# Minibinder variants against a Flavobacterium lipocalin-like protein

The target was a lipocalin-like domain-containing protein from Flavobacterium.

Target sequence: MKNAKLLLGLFAAAAIFSSCSGDDDAGSSTSAPLEGKWFYSKSGIAASGQEVLLDYDEHQSGCSKDYVEFVAGGVFNDVDYYTSECAFTNDASTWTRSGNTITIGTGANAEIATIVVLDNSTLKITSTDEEMPGAQFVSVYTRQ

Starting binder sequence: SPQALYRMYMSKVRDMRRKLRRADVPFELAKPLLRRAGDRLASKTDDPEKAAALRAKMERFLQRVAAE

All structures and binding outcomes here were predicted by computation, and none was measured.

## Helix 2 and the end of helix 1

Round 1 made the change L29I in helix 2 of the binder, and predicted affinity decreased sharply. Leu29 had rested against the target's Met132 and Ala135, but the variant could not be placed on the target with confidence. Isoleucine branches next to the backbone and suits a helix less well than leucine, which may have mattered, although there were no reliable new contacts to judge from. The starting sequence remained the working design.

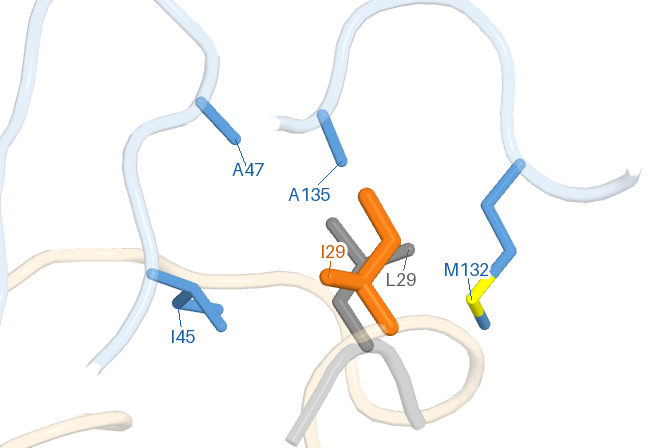
L29I laid onto the earlier design's pose, with the old side chain in gray, the new one in orange and target residues Ile45, Ala47, Met132 and Ala135 in blue. Each close-up shows one of several predicted models, with close polar atoms joined by dashes; the text goes by what most predictions agree on, which may be fewer bonds.

With A23F in helix 1, round 2 left predicted binding essentially unchanged. Ala23 had only grazed the target's Gln50 and Val52, whereas the phenylalanine lay against Gln50. Binder Lys44 also reached target Glu58, but helix 2 lost contacts with the target's Met132, Phe137 and Asp80. The gains and losses may have cancelled, and the change was not kept.

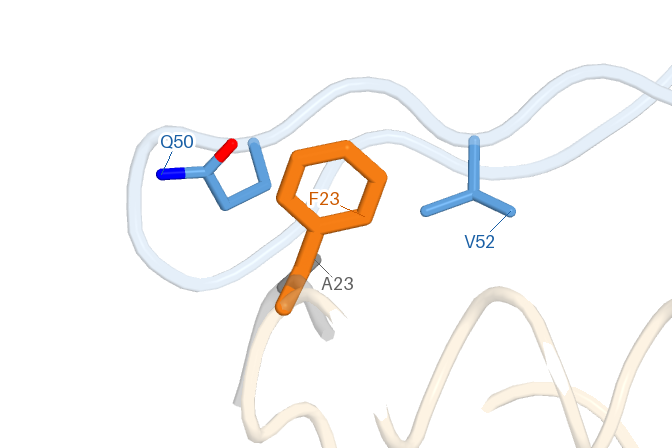
A23F beside target residues Gln50 and Val52.

Round 3 tried K19W, also in helix 1, and scored far below the working design. Lys19 had lain along the target's Val52 and Leu54 and formed a hydrogen bond to the backbone of Leu53 between them. No dependable pose emerged for the variant. A bulky, rigid ring was probably a poor substitute for a slender chain with a polar tip, and lysine stayed.

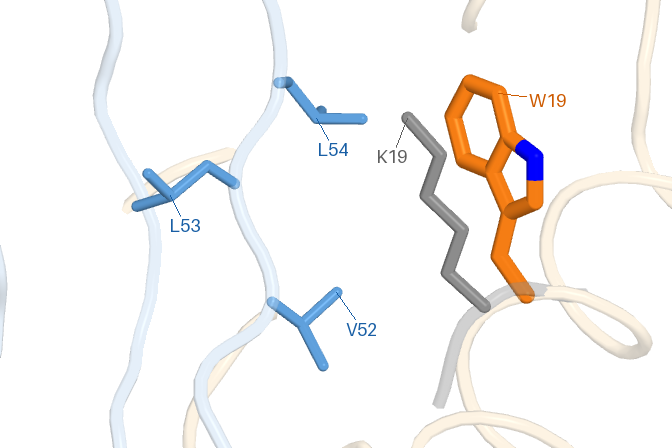
K19W laid onto the earlier design's pose, with target residues Val52, Leu53 and Leu54.

## Helix 2 and the loop that follows it

In round 4, D46G in the loop after helix 2 greatly improved predicted binding. Asp46 had made no consistent contact with the target, and Gly46 only brushed its Tyr82. Elsewhere, binder Met8 and Lys44 settled against target Asp57 and Glu58 respectively, while binder Leu29 lost target Met132.

The benefit was therefore probably indirect. Glycine allows backbone angles that other residues disfavor, and removing a negative charge may have eased the approach to an acidic part of the target. D46G was carried into the working design.

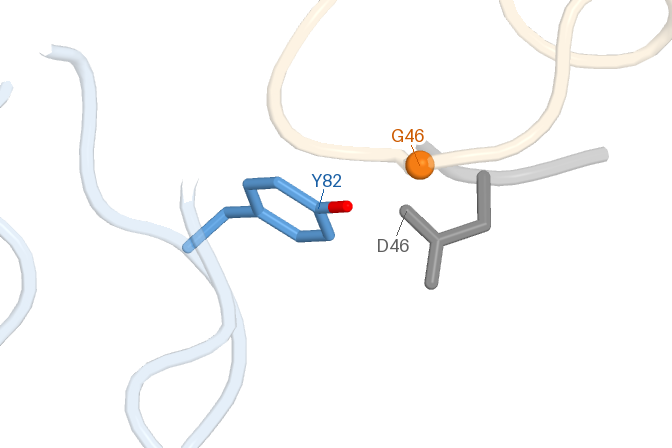
D46G near target Tyr82, with the old binder laid onto the new pose.

Round 5 added A37L in helix 2, and predicted affinity increased. Ala37 had been in marginal contact with target Glu58, and the leucine reached, just as lightly, to the target's Ser43 and Leu54. Binder Met8 and Lys12 both came to rest on target Glu58, giving up Asp57 and Leu54 respectively, and binder Leu29 lost target Ala135. The larger side chain may have helped by adjusting how the helices sat, since its own contacts were slight. The working design now held D46G and A37L.

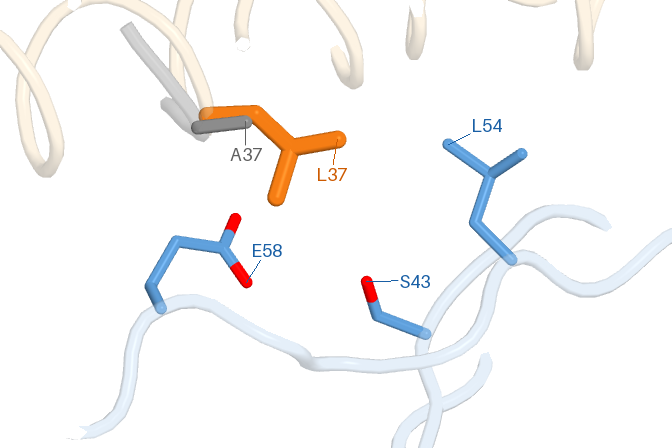
A37L with target residues Ser43, Leu54 and Glu58.

R36G, the change in round 6, strongly reduced predicted binding. In the working design, Arg36 of helix 2 formed a salt bridge with target Asp129 and leaned on target Phe137. Glycine held neither contact. The binder shifted, losing the links from its Met8 and Lys12 to target Glu58 and from its Val25 to target Gln50. Removing the arginine probably released an anchor, and glycine may also have loosened the helix. Arg36 was retained.

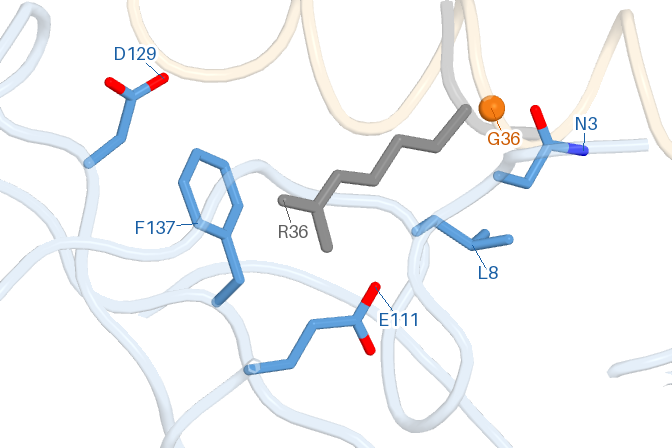
R36G with target residues including Leu8, Asp129 and Phe137.

## The first loop and the helices on either side

Round 7 placed V25L in the loop between helices 1 and 2, and it scored about level with the working design. Val25 had sat against target Gln50, while the leucine met target Ala47. Binder Ala23 exchanged its packing against Gln50 for a backbone hydrogen bond to the same residue. The loop appeared to accommodate a larger nonpolar side chain without profiting from it, and valine stayed.

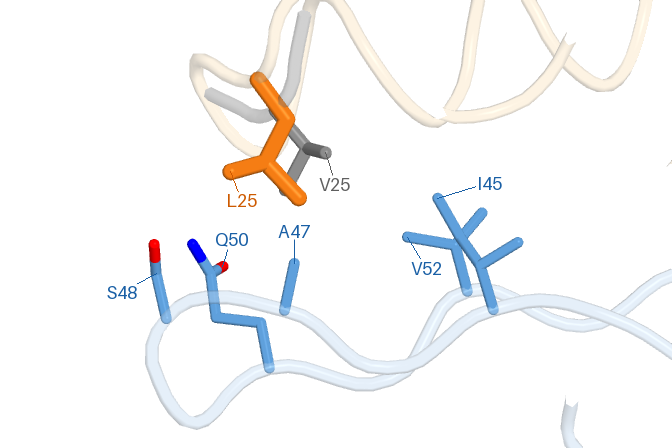
V25L among target residues Ile45, Ala47, Ser48, Gln50 and Val52.

Predicted affinity fell steeply with K19M in round 8. Methionine kept the lysine's contact with target Val52 and added Leu54, but it could not donate the hydrogen bond to the backbone of target Leu53. Binder Asp15 also lost target Leu54, and the salt bridge from binder Arg36 to target Asp129 disappeared. Methionine resembles the nonpolar stem of lysine, so the result suggested that the charged tip mattered. The change was dropped.

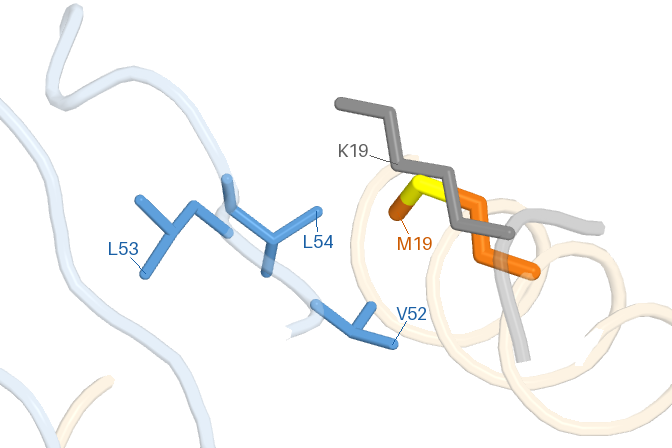
K19M beside target residues Val52, Leu53 and Leu54.

Round 9 shortened the same side chain with K19A, and predicted binding was much reduced. Alanine scarcely reached target Val52 and made no hydrogen bond to Leu53, and binder Met16 lost its hold on Val52. A methyl group apparently replaced neither the reach nor the polarity of lysine, and the working design stood.

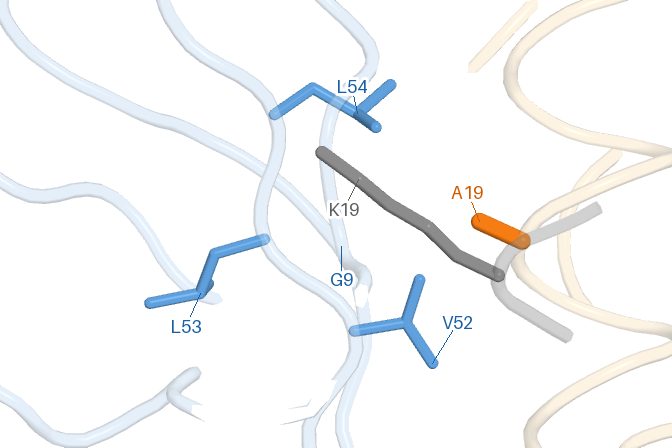
K19A with target residues Gly9, Val52, Leu53 and Leu54.

In round 10, R36L scored far below the working design. Leucine preserved the contact with target Phe137 and picked up the target's Leu7 and Leu8, but the salt bridge to Asp129 was gone. Unlike glycine, leucine favors a helix and offers a nonpolar surface. Taken together, the two variants pointed to the charge pair as the likely contribution of Arg36, which stayed in place.

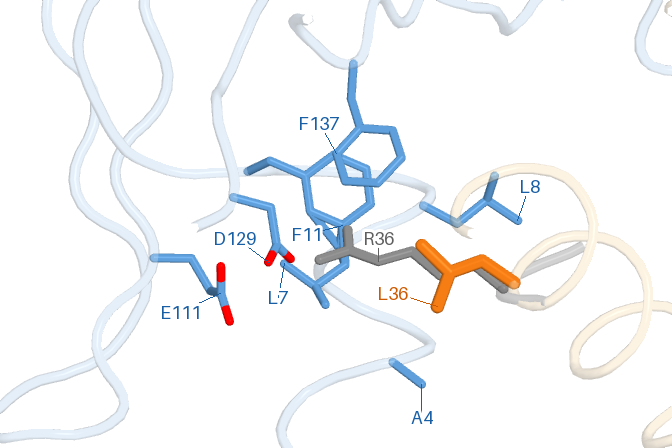
R36L with target residues including Leu7, Leu8, Asp129 and Phe137.

Round 11 introduced L20F in helix 1, with a large decrease in predicted affinity. Phenylalanine touched the same target residues as leucine, Ile45 and Val52, but the binder moved. Its Lys12 lost packing against target Glu58, its Met16 left target Val52, and its Arg36 no longer paired with target Asp129. The ring probably needed more room than this site allowed, and it was not adopted.

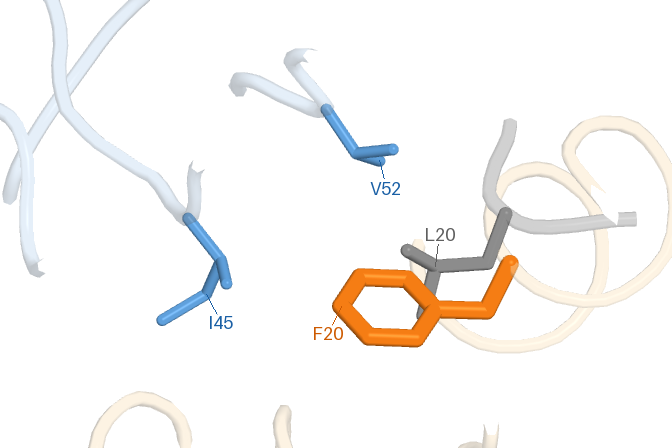
L20F against target residues Ile45 and Val52.

K19E reversed a charge in round 12, and predicted binding dropped sharply. Glutamate only skimmed the target's Val52 and Leu54, and the hydrogen bond to Leu53 was absent. Binder Lys12 and Met16 lost their packing against target Glu58 and Val52 respectively. A carboxylate cannot donate a hydrogen bond to a backbone carbonyl, so this fitted the reading suggested by the other replacements: the position seemed to need a flexible chain ending in a donor. Lys19 was kept.

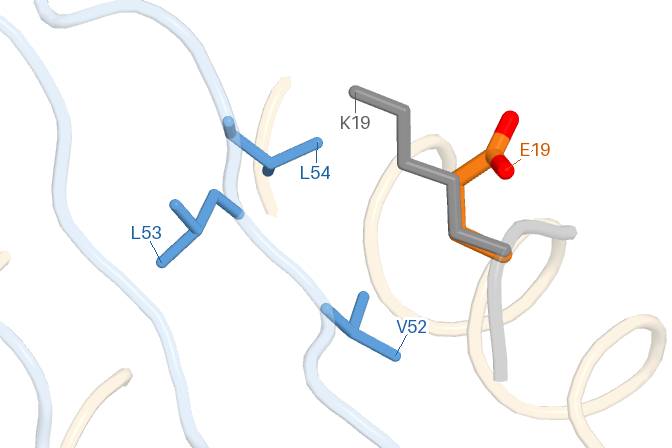
K19E beside target residues Val52, Leu53 and Leu54.

Round 13 made the change L33F in helix 2 and scored above the working design. Leu33 had covered the target's Gly44, Ile45 and Phe137. Phenylalanine kept all of these and extended to the target's Ser43 and Leu54. Because glycine has no side chain, the surface over Gly44 plausibly left room for a broad ring among nonpolar neighbors. That would explain why the same substitution fared so differently at binder position 20. L33F joined D46G and A37L in the working design.

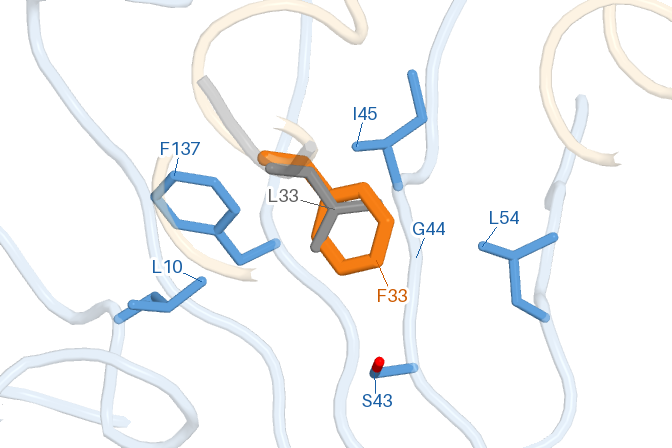
L33F with target residues including Ser43, Gly44, Ile45, Leu54 and Phe137.

## Helix 3 and the rim of the interface

P48I in helix 3 made no appreciable difference to predicted affinity in round 14. Neither proline nor isoleucine kept up any contact with the target, which probably explains why such different residues were interchangeable. The change was not carried forward.

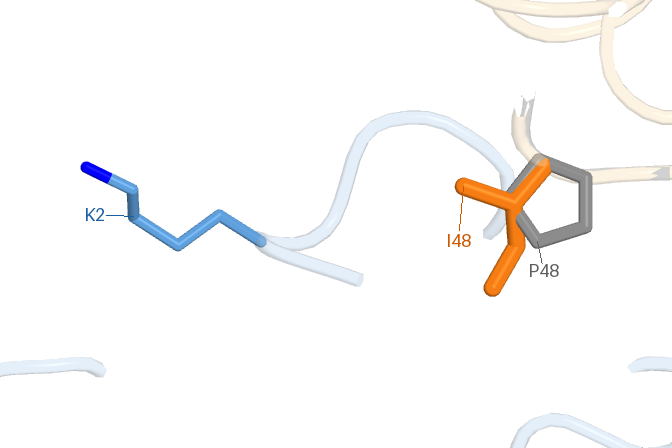
P48I shown with target Lys2.

Round 15 tried A23V, and predicted binding stayed about the same. Valine rested against target Gln50, as alanine did in the working design. As with the earlier phenylalanine, extra nonpolar bulk seemed to add little beside this polar target residue, and Ala23 remained.

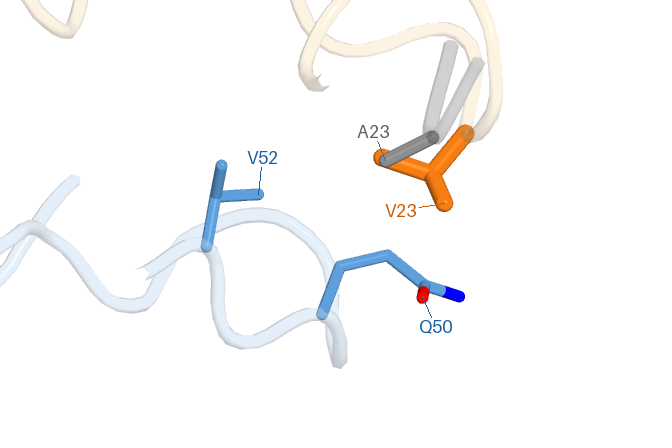
A23V beside target residues Gln50 and Val52.

In round 16, V25Q lowered predicted affinity by a wide margin. Glutamine gave up the valine's contact with target Gln50 and found no lasting partner. Binder Ala23 lost Gln50 as well, and binder Arg40 came away from target Tyr56. Since leucine had been tolerated here, polarity was a likelier cause than size alone. The working design kept Val25.

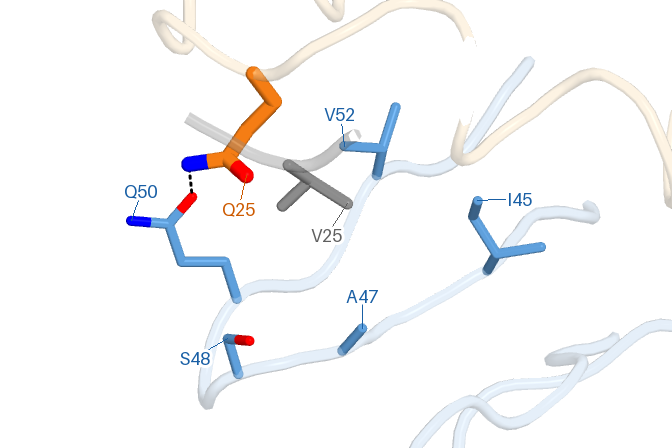
V25Q among target residues Ile45, Ala47, Ser48, Gln50 and Val52.

Round 17 put M8L into helix 1 and scored on a par with the working design. Met8 had lain against target Glu58, while leucine made only glancing contact with Asp57 and Glu58. The salt bridge from binder Lys12 to target Glu58 was also lost, which suggested that these particular contacts contributed little. The change was left out.

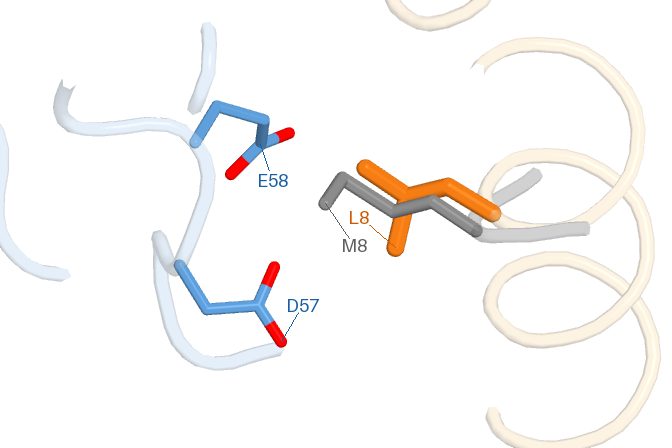
M8L near target residues Asp57 and Glu58.

## The whole interface

The best design combined L33F, A37L and D46G. It scored far above the starting design, and its interface was predicted with confidence.

Final binder sequence: SPQALYRMYMSKVRDMRRKLRRADVPFELAKPFLRRLGDRLASKTGDPEKAAALRAKMERFLQRVAAE

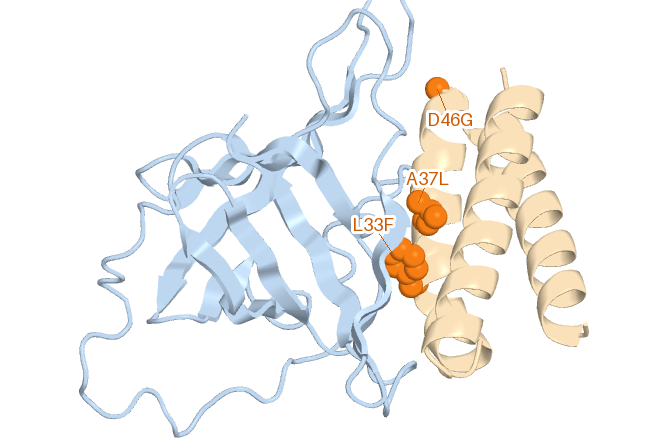
The whole final complex, with the target in pale blue, the binder in pale orange and the changes L33F, A37L and D46G as orange spheres.

On helix 1, the predictions favored a close fit along the target strand from Val52 to Leu54. Binder Met16 and Leu20 supplied nonpolar packing, and Lys19 added a hydrogen bond to the strand's backbone. In the following loop, position 25 was best served by a nonpolar residue such as valine or leucine.

On helix 2, they favored phenylalanine at position 33, over target Gly44, along with arginine at 36 to pair with target Asp129 and leucine at 37. Glycine was preferred to aspartate at loop position 46. Other basic residues met the target's acidic surface in the final model: binder Lys12 paired with Asp57 and Glu58, binder Arg40 with Asp78, and binder Lys44 with Asp66 and Asp80. Those three were never varied, so their importance remained an inference. Binder positions 8, 23 and 48 tolerated the changes tried.

The predictions weighed against replacing Lys19 or Arg36, even with side chains that preserved nonpolar packing. They also disfavored phenylalanine at binder position 20, glutamine at 25 and, as tested in the starting design, isoleucine at 29.